The surface this nanobody covers is a short β-strand with a loop at either end and a helix on each side. It belongs to a bacterial class II aldolase/adducin N-terminal domain-containing protein. Every structure and every shift in binding here is computed rather than measured.

The target sequence: MGAGDLSAFRSAGRTLFSLGLVKASEGNLSSFDGERLVITRTGSELARLGQGDVLEGTPDAPPLDASSDLALHLEMYRERGPGAIAHAHPPGTVPEDWGEGQAHGTYAHAPTLEDAVDHLVLEARERG

The starting nanobody, numbered sequentially along its chain rather than by an antibody scheme: EVQLVESGGGLVQPGGSLRLSCAASGVISRINTMGWFRQAPGKGREFVATHESTFSSGRTNYADSVKGRFTISRDNAGNSVYLQMNSLRAEDTAVYYCLFQNPIVTPGNPKSDYWGQGTQVTVSS

The predicted pose of the binder on its target:
Amino acid sequence: MGAGDLSAFRSAGRTLFSLGLVKASEGNLSSFDGERLVITRTGSELARLGQGDVLEGTPDAPPLDASSDLALHLEMYRERGPGAIAHAHPPGTVPEDWGEGQAHGTYAHAPTLEDAVDHLVLEARERG
Amino acid sequence: EVQLVESGGGLVQPGGSLRLSCAASGVISRINTMGWFRQAPGKGREFVATHESTFSSGRTNYADSVKGRFTISRDNAGNSVYLQMNSLRAEDTAVYYCLFQNPIVTPGNPKSDYWGQGTQVTVSS
Repeated sequence: MGAGDLSAFRSAGRTLFSLGLVKASEGNLSSFDGERLVITRTGSELARLGQGDVLEGTPDAPPLDASSDLALHLEMYRERGPGAIAHAHPPGTVPEDWGEGQAHGTYAHAPTLEDAVDHLVLEARERG
Repeated sequence: EVQLVESGGGLVQPGGSLRLSCAASGVISRINTMGWFRQAPGKGREFVATHESTFSSGRTNYADSVKGRFTISRDNAGNSVYLQMNSLRAEDTAVYYCLFQNPIVTPGNPKSDYWGQGTQVTVSS
């Protein structure tokens, strides 16, 4: 994992937390360049991502401790191509898992993690 | 919802050029990705090119098979995307589908990707 990955992930996570879009261990982040997948660890806190919280792998050999949303991230990359994904819980999201395959909260897919976070911020403001 | 209208397909000789157009209308997010996929008979749908409207700058992506020959461009005022296809080859023959992607994906909303009905491109001598 490169130093730039952790920096970008930490910045994104702090932004989501400071704006009230995630709490505690809510939310997850990833990036994918066509070969290399980087994704937050299950149970990580986006406000305080450390070295061990940002994991690297590939779609065919993903990191074992990856976020529980790994399958949704991979599906989005399959359908949309490379980029970055940010997942947050804006107000009014349903509580926890209702059933198989149903995700909670809101996701953004964009060319960079900063852009993905910016989309979530704009969406939250428009919901008001 | 988003409606997409493609145009510009047709019959062209190998080595020729075509320009595809796609206009999006309806409930349009200001920041989105538009682009093109294609499907040849008996094959799966194949990524061709995308143009992303983002906060920082537009970004383009191309399939390796079309790099250097196809150019995607965008008219943000009209929510339109264009594909200039040069040096066309027989293997470019396909139905070309316009794609619109909302960057926001909400699991309770079954679709965040919208597709046009397609425009036929045929490259034949």

At the outset, CDR3 lies along the strand, with Pro103 and Val105 making main-chain hydrogen bonds to target His109 and Tyr107. Between them, binder Ile104 rests against target Thr106, His119, Leu120 and Glu123. CDR2 covers target Pro111, and binder Asp113 forms a salt bridge with target Arg80.

The predicted affinity of the Phe55→Met + Asn102→Tyr candidate comes out ahead of the starting design's. Met55 in CDR2 covers the same target residues as the phenylalanine, Asp118, His119 and Leu122, while position 102 keeps its backbone hydrogen bond to target Arg80. The new contacts are elsewhere, from binder Phe37 and Gln101 to target Glu79, so any benefit may be indirect. Both substitutions go into the running best.

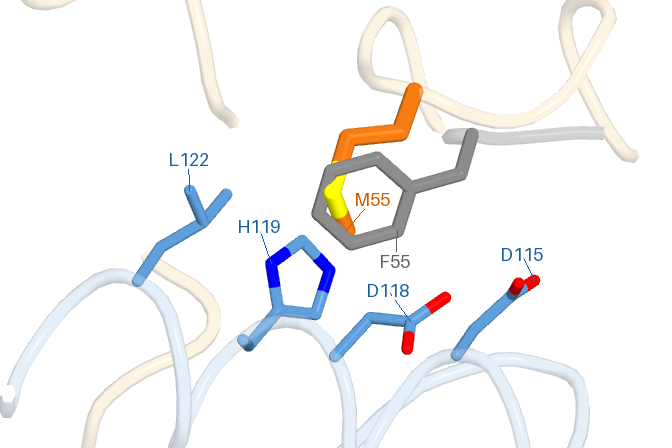
Phe55→Met beside target Asp118, His119 and Leu122, with the old side chain gray, the new one orange and target residues blue. The close-ups each come from a single predicted structure, whose polar contacts are dashed; the description keeps to bonds found in a majority of the models.

After Glu52→Tyr + Pro107→Trp, predicted binding is far better than that of the running best. Tyr52 keeps the contact with target Pro111 and the hydrogen bond to His119, while removing a negative charge near target Asp115. Trp107 leaves target Tyr107 to lie across Pro95, Ala103 and His104, with hydrogen bonds to the backbone of Ala103 and Gly105. Relieved repulsion and broader packing could each contribute, and both substitutions are kept.

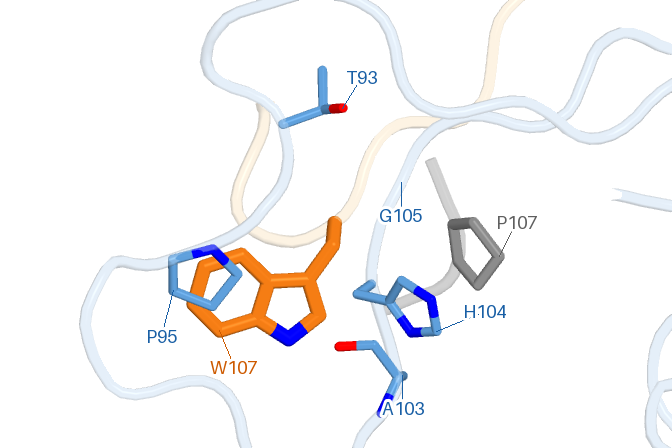
Pro107→Trp near target Pro95, Ala103, His104 and Gly105, with the old binder laid onto the new pose.

Modelling suggests that, upon Tyr52→Phe + Tyr102→Arg, the binder loses a great deal of affinity. No reliable pose emerges, so I can only reason from the old one. Phenylalanine lacks the hydroxyl for bonding to target His119, and arginine could bring positive charge near target Arg80. Neither is kept.

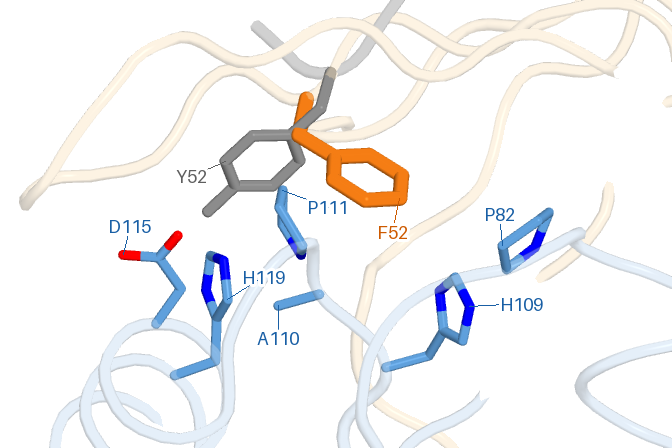
Tyr52→Phe with target Pro111, Asp115 and His119.

Carrying Ile104→Pro + Thr106→Ile, the nanobody is predicted to be a much weaker binder than the running best, and it cannot be placed with confidence. Proline would give up much of Ile104's packing between the target's strand and helix, and would constrain the backbone. Isoleucine could not reproduce the side-chain hydrogen bond from binder Thr106 to the target's own Thr106. The pair is dropped.

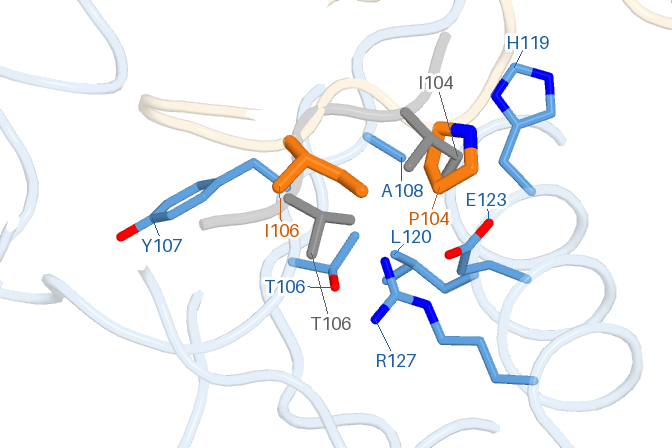
Ile104→Pro + Thr106→Ile beside target Thr106, His119, Leu120 and Glu123.

Swap in Thr54→Gly + Arg59→Ser + Thr106→Glu and the nanobody ends up a stronger binder in the model. Glu106 still hydrogen-bonds to target Thr106 and adds a salt bridge to Arg127, though it sits close to the like-charged Glu123. Ser59 gives up the arginine's salt bridge to target Asp115, and position 54 has no stable contact before or after. The new ion pair is my likeliest explanation, but it is not isolated. All three join the running best.

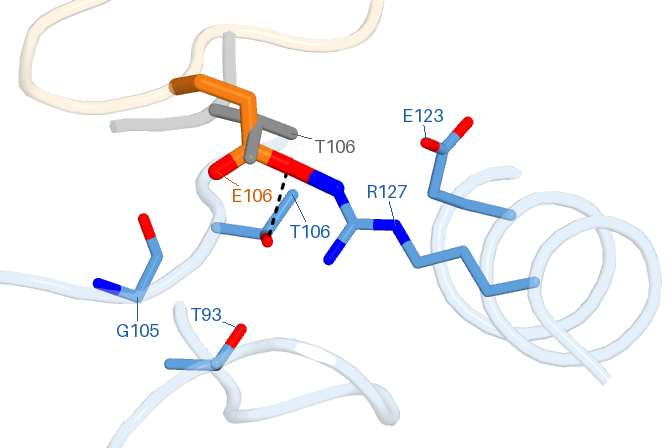
Thr106→Glu with target Thr106, Glu123 and Arg127.

With Gln101→Ile + Tyr102→Glu, the modelled association deteriorates. Ile101 still leans on target Arg80 but cannot make the glutamine's hydrogen bond to the backbone of Glu79. Glu102 preserves the main-chain bond to Arg80, so the visible loss is at binder position 101. The running best stands.

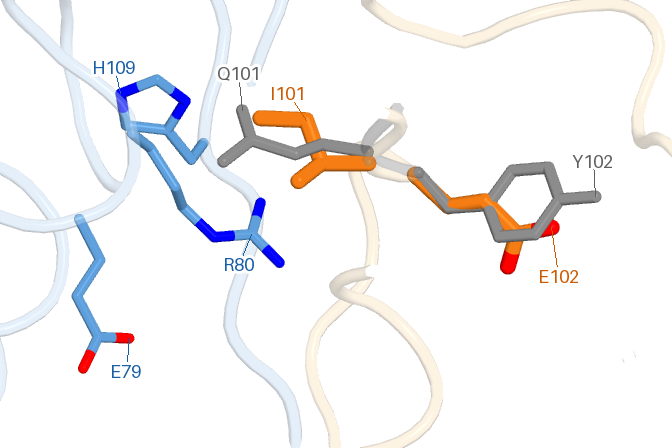
Gln101→Ile + Tyr102→Glu near target Glu79, Arg80 and His109.

The computed affinity of the Tyr102→Glu + Pro103→Ile candidate comes out far behind the running best. Both positions keep their backbone hydrogen bonds, and Ile103 even adds packing against target Ala108 and His109, so the contacts do not explain the drop. Proline may hold CDR3 in a shape suited to the strand, though the glutamate could share the blame.

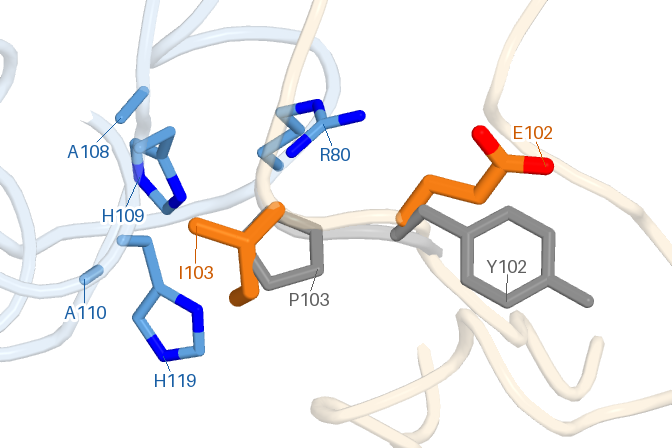
Pro103→Ile + Tyr102→Glu with target Arg80, Ala108, His109 and His119.

Binding after Thr50→Val + Ser112→Phe is predicted to be worse than that of the running best. Thr50 only grazes target Arg80, and valine makes no lasting contact. Phe112 loses the serine's backbone hydrogen bond to Arg80 and hardly engages it, perhaps because the bulky ring displaces this end of CDR3.

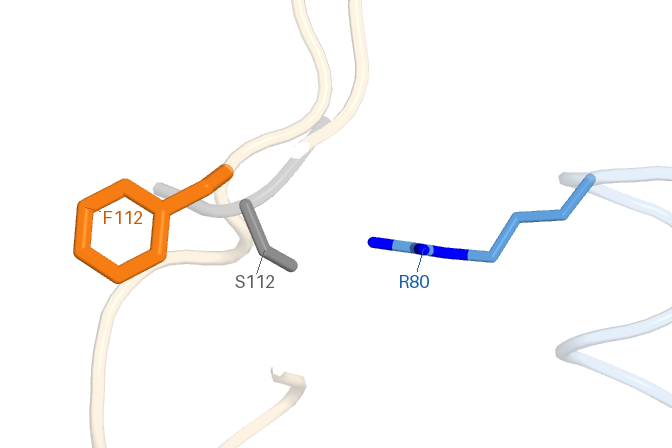
Ser112→Phe next to target Arg80.

Upon Tyr52→Ser + Trp107→Tyr + Ser112→Glu, modelling suggests a large loss of affinity. Ser52 still hydrogen-bonds to target His119 but no longer reaches Asp115. The binder's new Tyr107 touches target Leu72 as well as Ala103, the tryptophan's one steady partner in the current pose, while Glu112 lets go of target Arg80. Smaller side chains at 52 and 107 may bury less surface, but the three effects cannot be separated.

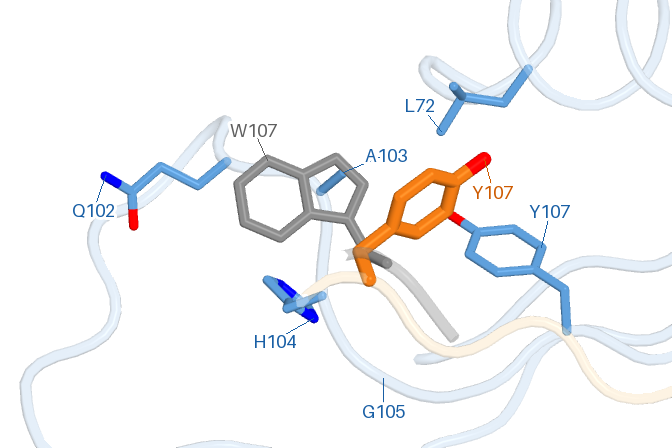
Trp107→Tyr among target Leu72, Ala103, His104 and Tyr107.

Carrying Thr50→Ser + Tyr52→Phe + Met55→Phe, the candidate is expected to bind far more weakly than the running best. Phe52 keeps a ring against target Pro111 and Asp115 but meets His119 without a hydrogen bond. Phe55 adds contact with target Leu122, Ser50 has no steady partner, and binder Glu106 loses its hydrogen bond to target Thr106. Both Phe52 candidates fare badly, which suggests that the tyrosine hydroxyl matters, although neither tests it alone.

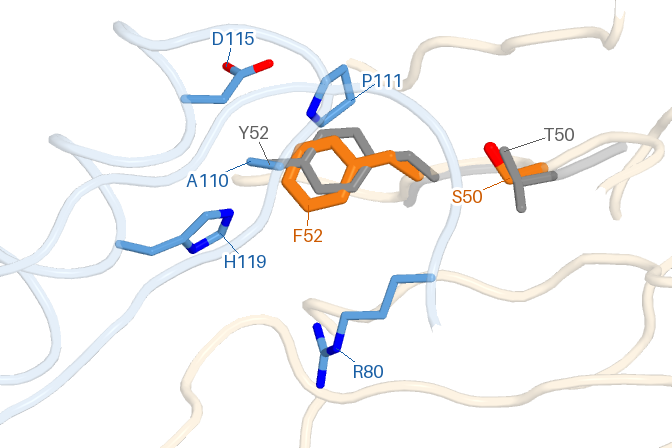
Tyr52→Phe + Thr50→Ser with target Arg80, Pro111, Asp115 and His119.

Put in Glu106→Thr + Trp107→Ile and the prediction is a weaker binder. The threonine hydrogen-bonds to target Thr106 but has no charge to offer Arg127, and Ile107 sits against target Ala103 and Tyr107. Binder Arg30 picks up salt bridges to target Glu123 and Glu126, apparently too little to make up for the lost ion pair, the lost indole, or both.

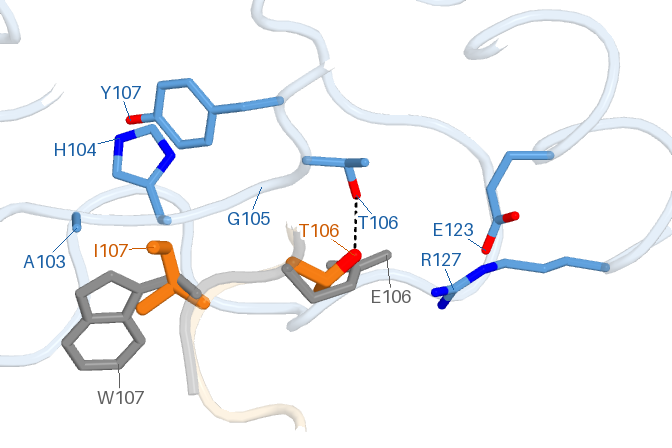
Glu106→Thr + Trp107→Ile beside target Ala103, Thr106, Tyr107 and Arg127.

With Gln101→Arg + Tyr102→Ser + Trp107→Pro, the computed association deteriorates sharply. Arg101 trades the hydrogen bond to target Glu79 for a positive charge beside Arg80, and framework residues Phe37 and Phe47 lose their packing on target Glu79, Arg80 and Gly81. Ser102 keeps its backbone bond, and Pro107 returns to target Ala103 and Tyr107. Repulsion may be prising this side open, and removing the tryptophan could add to the cost.

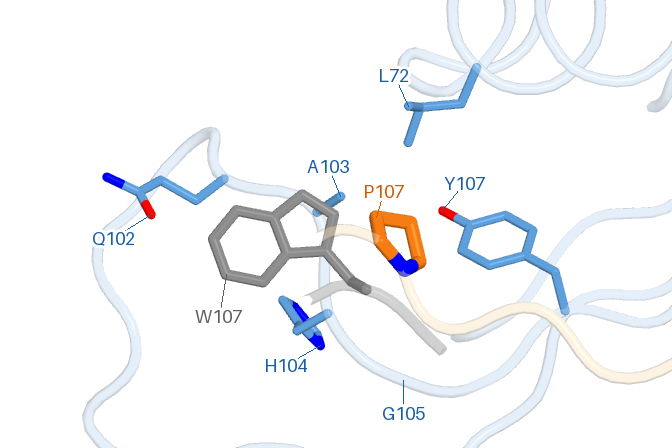
Trp107→Pro near target Ala103, His104, Gly105 and Tyr107.

Set against the running best, the Ile31→Val + Asp113→Ser candidate comes out about even in predicted affinity. Position 31 in CDR1 only brushes target His119 with either side chain. Ser113 gives up the salt bridge to target Arg80 but also removes a negative charge near Glu79, and those effects may cancel. Neither substitution is adopted.

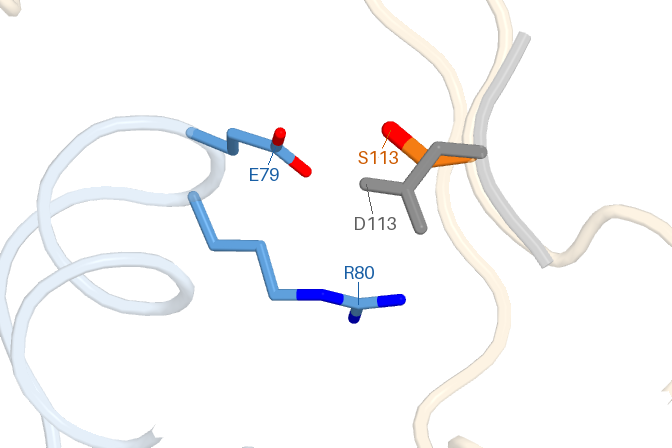
Asp113→Ser with target Glu79 and Arg80.

After Tyr52→Ser + Gln101→Tyr, modelled binding is worse than that of the running best. Here Ser52 retains only target Pro111, losing both the Asp115 contact and the hydrogen bond to His119. Tyr101 stays against target Arg80 and exchanges the bond to Glu79 for packing and a hydrogen bond at His109. That new contact does not seem to repay the losses.

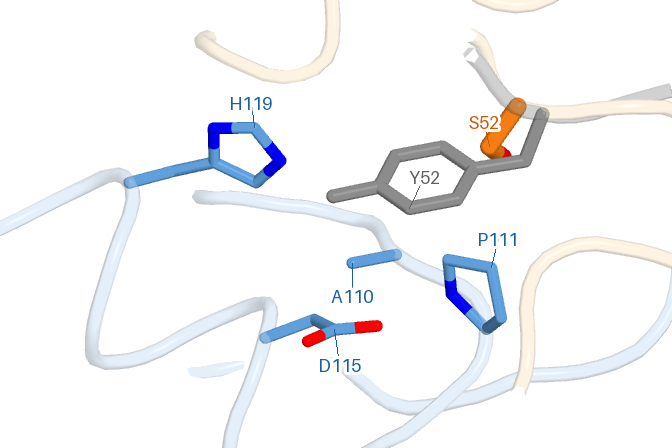
Tyr52→Ser beside target Ala110, Pro111, Asp115 and His119.

Modelling suggests that, upon Ile31→Tyr + Tyr102→Gln, the binder retains roughly the same affinity. Tyr31 settles onto target His119 and Leu122, which the isoleucine scarcely reaches, with no evident net benefit. Gln102 holds target Arg80 through its backbone as the tyrosine does, which may be why the exchange is tolerated. The running best is unchanged.

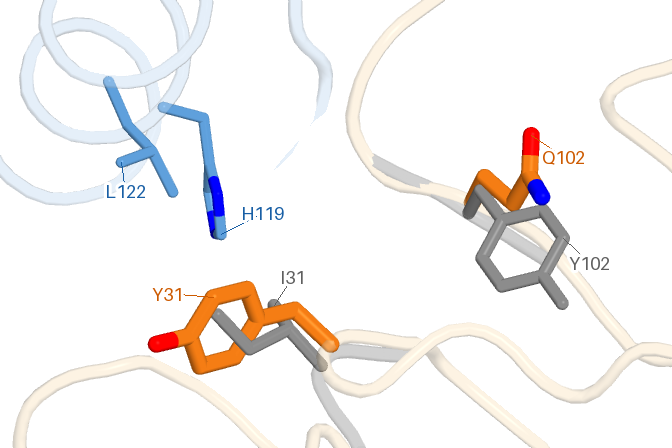
Ile31→Tyr + Tyr102→Gln, shown with target His119 and Leu122.

Carrying Gln101→Gly + Ser112→Ala + Asp113→Gly, the nanobody is predicted to be a much weaker binder. Ala112 keeps the backbone bond to target Arg80, but the glycines remove the hydrogen bond to Glu79, the salt bridge to Arg80 and most of position 101's packing. Since the Ser113 candidate manages without that salt bridge, I suspect the loss of Gln101 or the flexibility that two glycines add to CDR3.

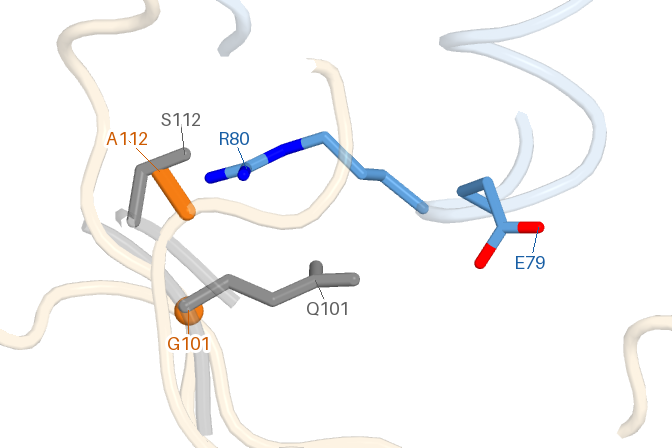
Gln101→Gly + Ser112→Ala near target Glu79 and Arg80.

Swap in Glu106→Ser + Asp113→Gly and the computed binding ends up weaker. Neither new residue holds a stable contact, so the salt bridges to target Arg127 and Arg80 both go, along with the hydrogen bond to target Thr106. Binder Arg30 pairs with target Glu123 and Glu126 without rescuing the candidate. This fits a useful role for Glu106, though the glycine may also hurt.

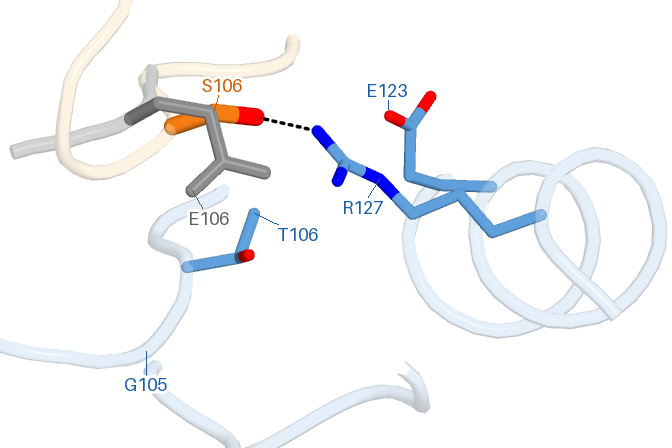
Glu106→Ser with target Gly105, Thr106, Glu123 and Arg127.

The best design overall is the fifth candidate, which carries Glu52→Tyr + Thr54→Gly + Phe55→Met + Arg59→Ser + Asn102→Tyr + Thr106→Glu + Pro107→Trp. It is predicted to bind far better than the start, and its interface is modelled with confidence.

Its sequence: EVQLVESGGGLVQPGGSLRLSCAASGVISRINTMGWFRQAPGKGREFVATHYSGMSSGSTNYADSVKGRFTISRDNAGNSVYLQMNSLRAEDTAVYYCLFQYPIVEWGNPKSDYWGQGTQVTVSS

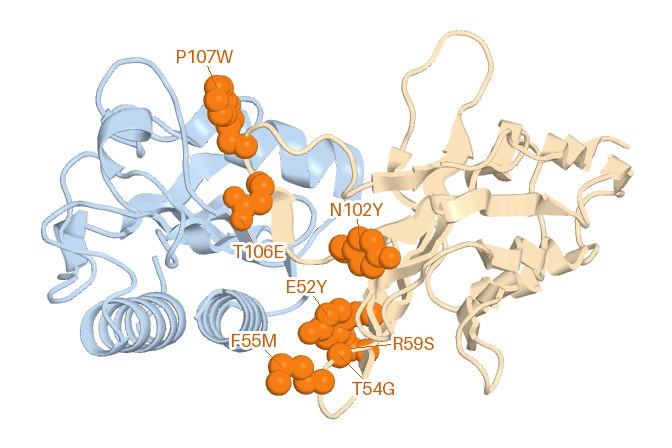
The whole final complex, with the target pale blue, the binder pale orange and side chains that differ from the start as orange spheres.

Against this target, the predictions favor a CDR3 that pairs its backbone with the strand through Pro103 and Val105, with hydrophobic Ile104 tucked against the neighbouring helix. They favor an acidic side chain at binder position 106 to reach target Arg127, and tryptophan at 107 over target Ala103. At binder position 52 the preference is tyrosine, an uncharged ring for target Pro111 and Asp115 with a hydroxyl for His119. At 101 it is glutamine, which bonds to the backbone of target Glu79 while framework Phe37 and Phe47 cover the target from Glu79 to Pro82. Binder positions 31, 102 and 113 tolerate at least some change.

Because the substitutions come in groups, each of these preferences is an inference. With that caveat, the predictions argue against removing the ring or hydroxyl at 52, replacing Pro103, putting proline at 104, placing positive charge beside target Arg80, or cutting the base of CDR3 back to glycine.